# Designing a minibinder for the thioesterase-like protein of Solirubrobacter

A tyrosine on a strand stands out in this site, offering a binder both an aromatic ring and a stretch of backbone. Glutamates lie along the same strand, and a helix and several loops complete the surface. The target is the acyl-coenzyme A thioesterase PaaI-like protein from Solirubrobacter, and the binder is a 93-residue helical miniprotein.

Target sequence: MRIEDHIVVPLDQTFDARYGLEYLEPTRARVTVTPAVLGADGTVQSGVYAAMAESIASTGTAVEVLPNGFIASGLNNSTHVVGAVREGALEAVATCRARGETEWLWDVEIGPPGGPVSAIATVAIAVRPKRV

Starting design: STEAERKRDREMAKRPVFLLFALRNALGTGNEAGIEKRVSELWELFEKVQQSPSDKLAATFLDLLEDFAFQNDVKHPAAREFLDQAIGALRAR

Backbone model:
């Protein structure tokens, strides 16, 4: 692969950068609620919750498998919004429910720090060798 | 090596992945305080890896740093300096 043929996304244009994801710990991340993450009704847009869940499950998997020559990629994401949020911050916390040989399953809860859960998700992450 | 040493090496191998992902996100959002924090933590981790007799741990850290540098166009001076110096030192090990 020639260097000029290698596409590198500018860091400020990645999807996670656009909604302002910040990792606090391997399975805990935060987004500050700004107008950029609000839907037309002034509450956090449901896609933001799905994005947070995907990223934190992928990172939680990658932390454990990349050192051993494996990679992580998303397979399925089922996110349910259960509460409205208009301001402040969102914190996502992931719990791994199963570590299969080729698939890891995560539960993710998202909501204001110290507040009620506003979204819940189940995320499946594929685990496979870095080079096939 | 002892089981305690192997456990310590496994835990040390997980931390660079987290720190690099956190650094990438801080670079993407322009969070200068976050960038400086993660670069400082990466320097500390690098020093611990260099003190470890484990060639496997050092090789793992090098692979992670090289992949990160290849996949991302890191221009921030402190982050770039860390990557260049740590990769160089680990290759020379």
């Amino acid at each position: 692969m020639r260097i000029e043929d290698h596409i590198v996304v500018p860091l400020d244009q990645t999807f996670d950068a656009r909604y302002g994801l910040e990792y606090l710990e391997p399975t805990r991340a935060r987004v500050t609620v700004t107008p950029a993450v609000l839907g037309a009704d002034g509450t956090v847009q449901s896609g933001v919750y799905a994005a947070m869940a995907e990223s934190i499950a992928s990172t939680g998997t990658a932390v454990e498998v990349l050192p051993n020559g494996f990679i992580a990629s998303g397979l399925n994401n089922s996110t349910h919004v259960v509460g409205a949020v208009r301001e402040g911050a969102l914190e996502a916390v992931a719990t791994c429910r199963a570590r299969g040989e080729t698939e890891w399953l995560w539960d993710v809860e998202i909501g204001p720090p110290g507040g009620p859960v506003s979204a819940i998700a189940t995320v499946a992450i594929a685990v496979r060798p870095k080079r096939v | 090596s002892t089981e305690a040493e192997r456990k310590r090496d496994r835990e040390m191998a997980k931390r660079p992945v987290f720190l690099l992902f956190a650094l990438r996100n801080a670079l993407g959002t322009g969070n200068e305080a976050g960038i400086e924090k993660r670069v400082s933590e990466l320097w500390e981790l690098f020093e611990k890896v260099q003190q470890s007799p484990s060639d496997k741990l050092a090789a793992t850290f090098l692979d992670l740093l090289e992949d990160f540098a290849f996949q991302n166009d890191v221009k921030h001076p402190a982050a770039r300096e860390f990557l260049d110096q740590a990769i160089g030192a680990l290759r020379a090990r």

All structures and outcomes here are computed rather than measured, with each mutation judged by how a predictive model rates the interface. Every variant is built on the working design, meaning the best one so far, and compared with it. Mutations are always in the binder.

## 1. What does Asn25Leu do in the first helix?

It ranks about level with the starting design. The binder's Asn25 rests against the target's Tyr23, and leucine keeps that contact while reaching target Asp16 and Leu21. Binder Thr29 also meets target Ala17. The broader contact brings no predicted advantage, so the mutation is not kept.

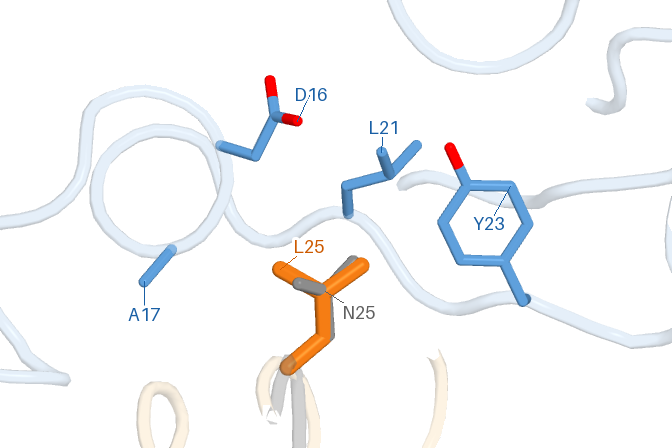
Asn25Leu, with the old side chain in gray, the new one in orange, and target Asp16, Ala17, Leu21 and Tyr23 in blue. These views use one predicted model apiece and draw its polar contacts as dashes; the discussion ignores those that don't recur across predictions.

## 2. How does Arg38Ile + Gln71Phe fare?

Predicted binding is essentially unchanged, and the starting design stays. Arg38, in the binder's second helix, hydrogen-bonds to the backbone of target Tyr23, whereas isoleucine makes no lasting contact. Binder position 71 only grazes target Val8 with either side chain. A salt bridge appears between binder Lys14 and target Glu64, which might offset the lost bond.

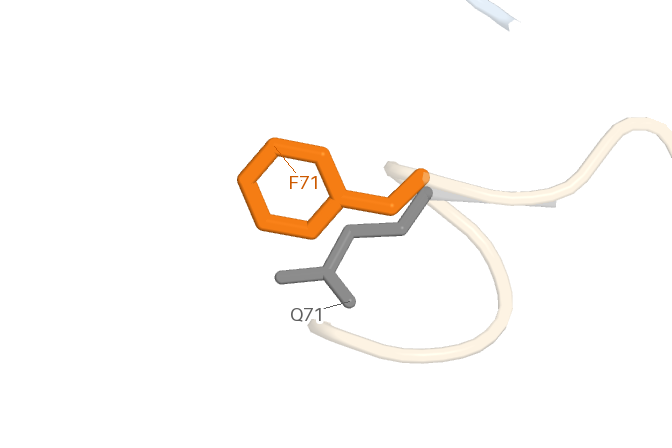
Gln71Phe, with no target residue near enough to be drawn.

## 3. What happens with Asn25Ser?

This variant is predicted to bind better and becomes the working design. Where asparagine leans on target Tyr23, serine hydrogen-bonds to its backbone. The binder's Thr29 and Asn31 both gain hydrogen bonds to target Glu22, and Thr29 also packs against it, although binder Phe18 loses touch with Tyr23.

Since leucine made no difference here, a plausible reading is that a small polar side chain lets this end of the helix settle against the strand.

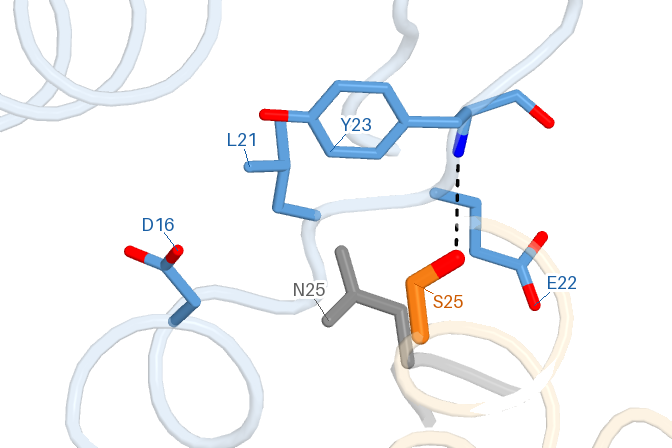
Asn25Ser beside target Asp16, Leu21, Glu22 and Tyr23.

## 4. Where does Ala13Gly + Arg38Glu rank?

It ranks lower than the working design and is dropped. The binder's Ala13 sits against target Pro67, which glycine scarcely reaches. Glutamate at 38 gives up the arginine's hydrogen bonds to the backbone of target Tyr23 and Leu24, and binder Phe18 shifts from Leu24 to Tyr23.

Losing the arginine was tolerated in variant 2, so the cost may come from placing a negative charge near an acidic strand, or from glycine loosening the first helix. The pair cannot distinguish these causes.

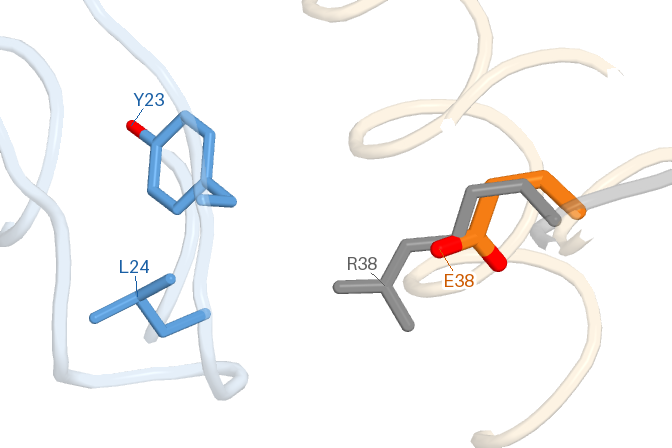
Arg38Glu with target Tyr23 and Leu24.

## 5. What is the effect of Phe18Met + Asn31His?

The pair is predicted to impair binding severely and is discarded. Phe18, in the binder's first helix, lies across target Leu24, Glu25 and Pro26. Methionine keeps only Pro26 of these and touches target Val63. In the binder's loop, histidine retains the hydrogen bond to target Glu22, but neither it nor binder Thr29 packs there any longer. A flexible chain may be a poor substitute for the flat ring, though either mutation could contribute.

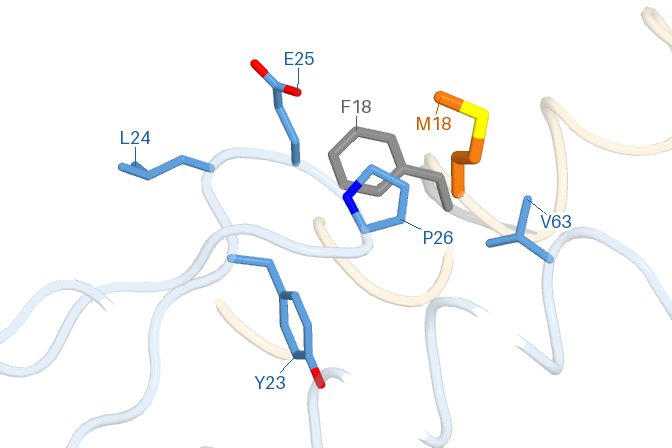
Phe18Met among target Tyr23, Leu24, Glu25, Pro26 and Val63.

## 6. How does Thr60Val + Phe70Ala compare?

The score hardly separates it from the working design, so neither third-helix mutation is kept. Valine is close to threonine in shape and meets target Pro67 just as threonine does. Alanine gives up the phenylalanine's contact with target His6 and merely brushes target Val8.

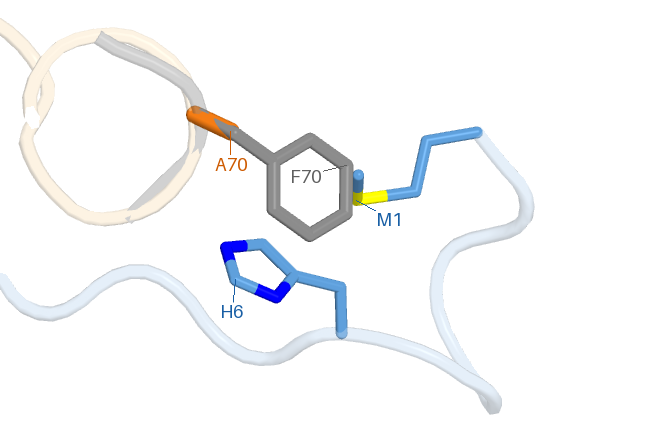
Phe70Ala near target Met1 and His6.

## 7. What comes of Asn72Ile + Asp73Leu?

This variant is inferior by the score and is set aside. Both positions lie in the loop after the binder's third helix. Isoleucine touches target Leu11, as asparagine does, while leucine loses the aspartate's faint contact with target Val8 and Leu11. These small differences do not explain the decline.

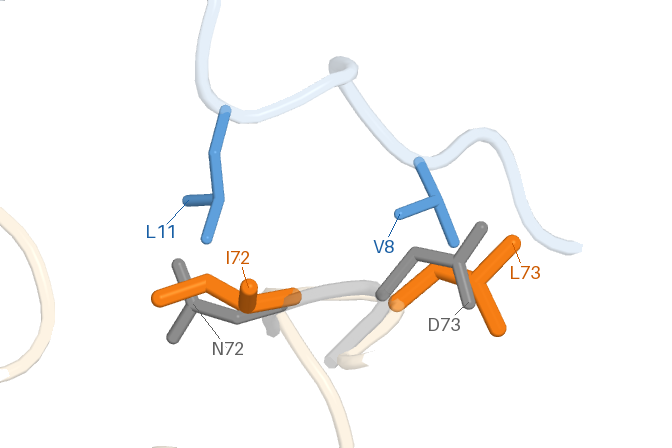
Asn72Ile + Asp73Leu with target Val8 and Leu11.

## 8. What does Phe70Ala do on its own?

It leaves the ranking about where it was and is not adopted. The contact with target His6 again disappears, leaving only a glancing touch on target Val8. The ring therefore seems to contribute little, even though it is large and sits at the interface.

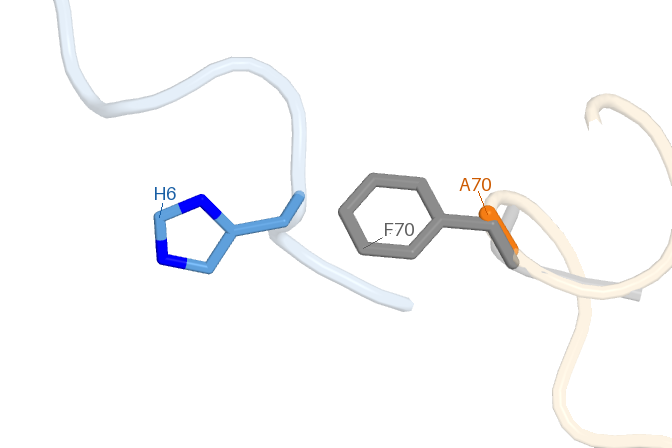
Phe70Ala next to target His6.

## 9. How does the design respond to Phe21Ile?

It is predicted to bind about as well as before, and phenylalanine stays. From the binder's first helix, the ring presses on Thr59 and Ala62 in the target's helix. Isoleucine keeps Thr59 and trades Ala62 for target Tyr23. Meanwhile, binder Phe70 gains target Met1 and Ile3, and binder Phe18 loses target Leu24. A branched hydrophobic side chain apparently serves as well as a ring here.

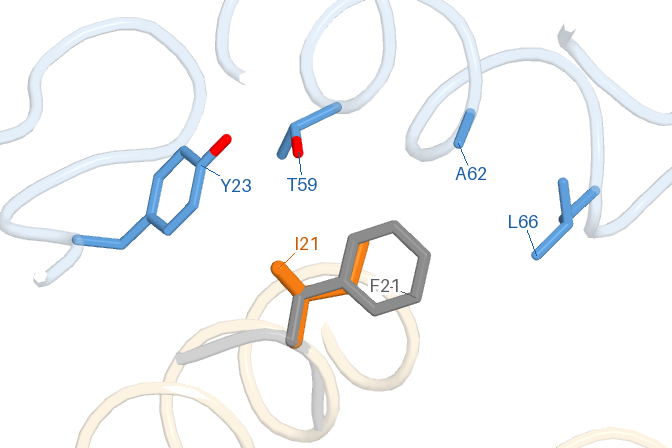
Phe21Ile among target Tyr23, Thr59, Ala62 and Leu66.

## 10. Where does Thr60Val stand alone?

It roughly ties with the working design and is not carried forward. Either side chain rests on target Pro67, which suggests that the threonine's hydroxyl is dispensable. Together with variant 8, this indicates that the level result of variant 6 hides no large opposing effects.

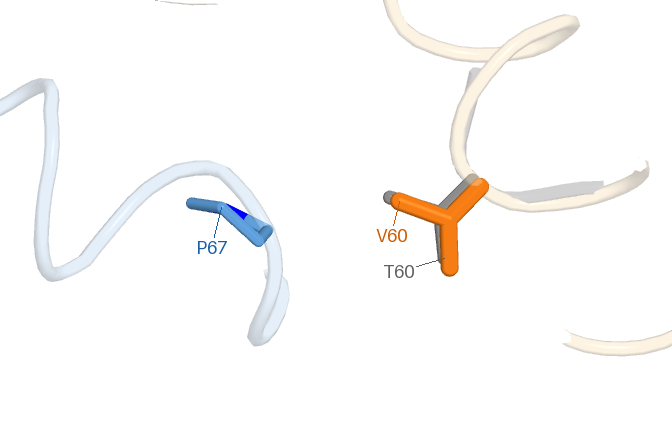
Thr60Val against target Pro67.

## 11. What happens with Asp73Tyr?

There is no clear change in rank, so aspartate remains. Despite its size, tyrosine only skims target Val8 and Leu11, as aspartate does. Extra bulk in this binder loop builds no new interface.

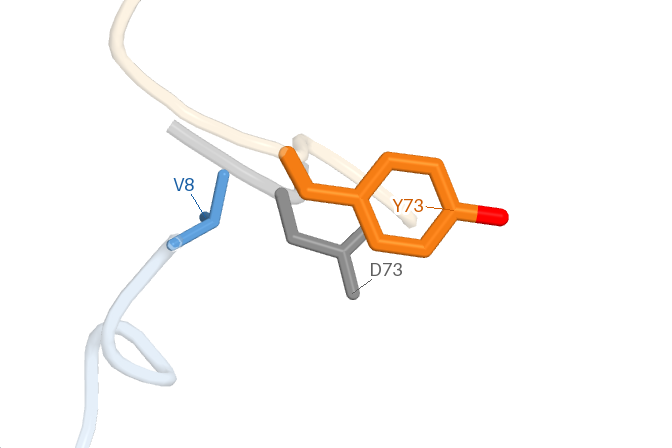
Asp73Tyr near target Val8.

## 12. How does Thr29His + Phe70Asn fare?

It is predicted to bind worse and is dropped. At the end of the binder's first helix, histidine exchanges the threonine's hydrogen bond to target Glu22 for bonds to the backbone of target Gly20 and Leu21. Binder Ser25 switches its backbone partner from target Tyr23 to Leu21, and binder Arg38 loses its bond to target Leu24.

Asparagine at 70 loses the contact with target His6, but alanine did so without penalty. Suspicion thus falls on the rearranged bonds along the strand, although Thr29His is not tested alone.

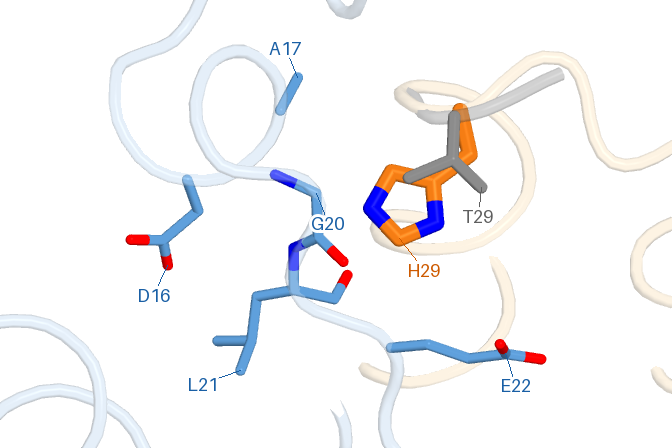
Thr29His with target Asp16, Ala17, Gly20, Leu21 and Glu22.

## 13. What is the effect of Phe18Asn?

The variant ranks far lower, and phenylalanine is retained. Like methionine, asparagine touches target Pro26 and Val63 but lets go of Leu24 and Glu25. The disturbance spreads: binder Thr29 parts from target Glu22, and binder Arg38 loses its hydrogen bond to the backbone of target Leu24.

This time position 18 is isolated. Its broad ring probably helps hold the helix where other binder residues can reach the strand.

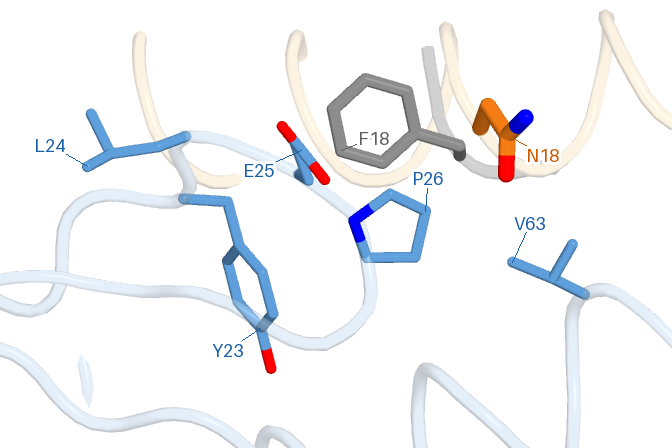
Phe18Asn among target Tyr23, Leu24, Glu25, Pro26 and Val63.

## 14. How does Lys14Met compare?

Predicted binding stays much the same, and the mutation is not kept. Lysine, in the binder's first helix, lies against target Val63, and methionine touches both Val63 and its neighbor Glu64. Each has a long, largely nonpolar stem, which may be all that this contact needs.

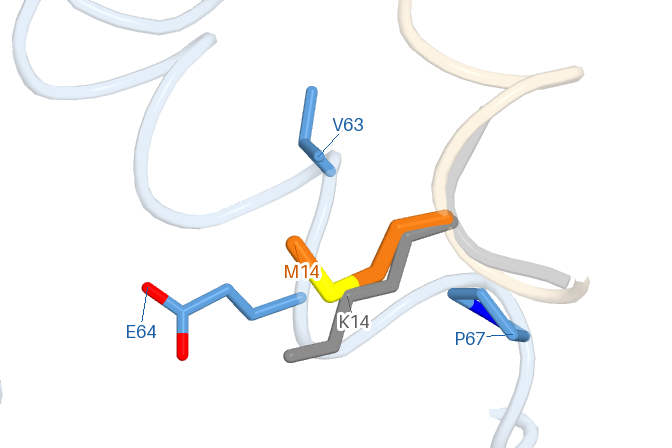
Lys14Met beside target Val63, Glu64 and Pro67.

## 15. What does Ala22Trp do?

It is predicted to impair binding, so alanine stays. The binder's Ala22 hardly reaches target Tyr23, whereas tryptophan hydrogen-bonds to that residue's backbone and packs against it and Leu24. However, binder Ser25 moves its bond from target Tyr23 to Leu21, binder Thr29 loses its bond to target Glu22, and binder Phe18 leaves target Leu24. The bulky ring seems to win its own contacts by displacing more useful ones.

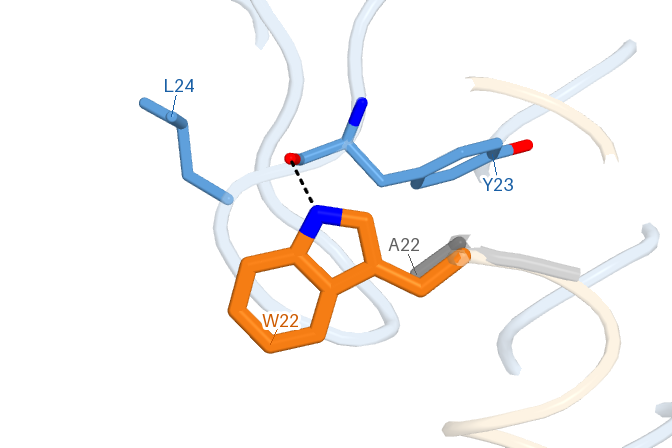
Ala22Trp with target Tyr23 and Leu24.

## 16. Where does Gly28Phe + Val74Trp rank?

It is far inferior by the score and is discarded. Gly28, late in the binder's first helix, lightly touches target Leu11, Asp12 and Ala17. Phenylalanine packs against target Leu11, Asp16 and Ala17, while the loop tryptophan loses the valine's slight contact with Leu11.

Binder Thr29 separates from target Glu22, although binder Ser25 now touches that glutamate and binder Phe70 reaches target Ile3. The ring at 28 may wedge the helix away, but the tryptophan could share the blame.

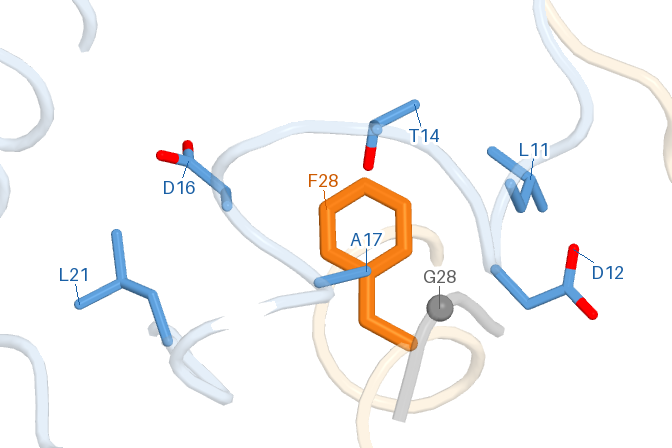
Gly28Phe among target Leu11, Asp12, Thr14, Asp16, Ala17 and Leu21.

## 17. What comes of Arg10Gln + Pro16Leu?

This variant is predicted to bind far better and becomes the working design. The binder's Arg10 has no stable partner on the target, whereas glutamine hydrogen-bonds to target Asn68. Binder Lys14 also gains a salt bridge to target Glu64.

Position 16 makes no lasting target contact with either side chain. Proline disrupts helical hydrogen bonding, however, so leucine may steady the first helix, which carries much of the interface. Neither mutation can be credited separately.

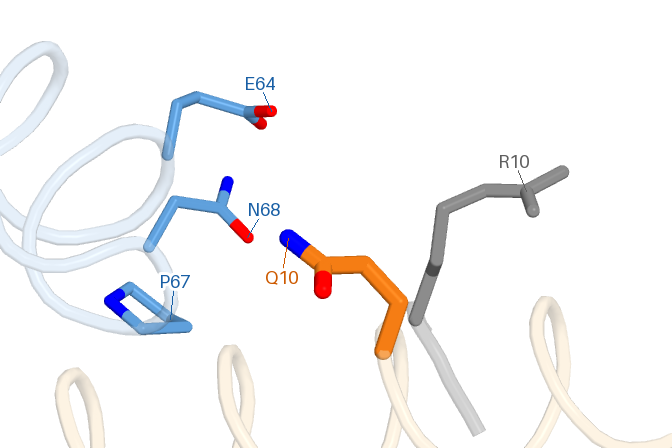
Arg10Gln with target Glu64, Pro67 and Asn68.

## Which design results, and what does this target want?

The best design overall carries Arg10Gln + Pro16Leu + Asn25Ser. It ranks far higher than the start, and its interface is predicted with confidence.

Final design: STEAERKRDQEMAKRLVFLLFALRSALGTGNEAGIEKRVSELWELFEKVQQSPSDKLAATFLDLLEDFAFQNDVKHPAAREFLDQAIGALRAR

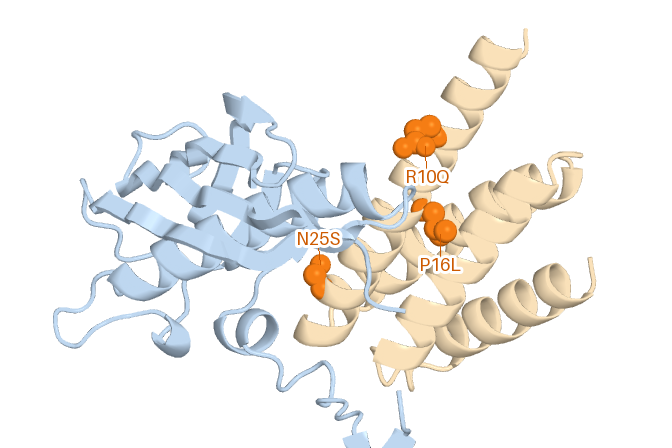
The final complex, with the target in pale blue, the binder in pale orange, and the side chains that differ from the start as orange spheres.

The predictions favor a binder helix that spans the target's strand and helix. On the strand side, they favor phenylalanine at binder position 18, lying over target Leu24 to Pro26, and a small hydrogen-bonding serine at 25, facing the backbone of target Tyr23. Binder Thr29 and Asn31 bond to target Glu22, and binder Arg38 to the strand's backbone.

Along the target's helix and the following loop, binder Ala13, Val17 and Phe21 supply nonpolar packing, with isoleucine tolerated at 21. Glutamine at 10 and leucine at 16 are favored as a pair. Binder positions 14, 60, 70 and 73 each accept the single mutation tried there. The salt bridges from binder Asp63 and Asp67 to target Lys130 remain untested.

The predictions argue against replacing the ring at binder position 18 with a flexible or polar side chain, and against bulk at 22. Less certainly, because they come from paired mutations, they discourage larger rings at 28 and 29, glycine at 13, glutamate at 38, and aliphatic replacements at both 72 and 73. Above all, they disfavor new contacts made at the expense of the hydrogen bonds to target Glu22 and Tyr23.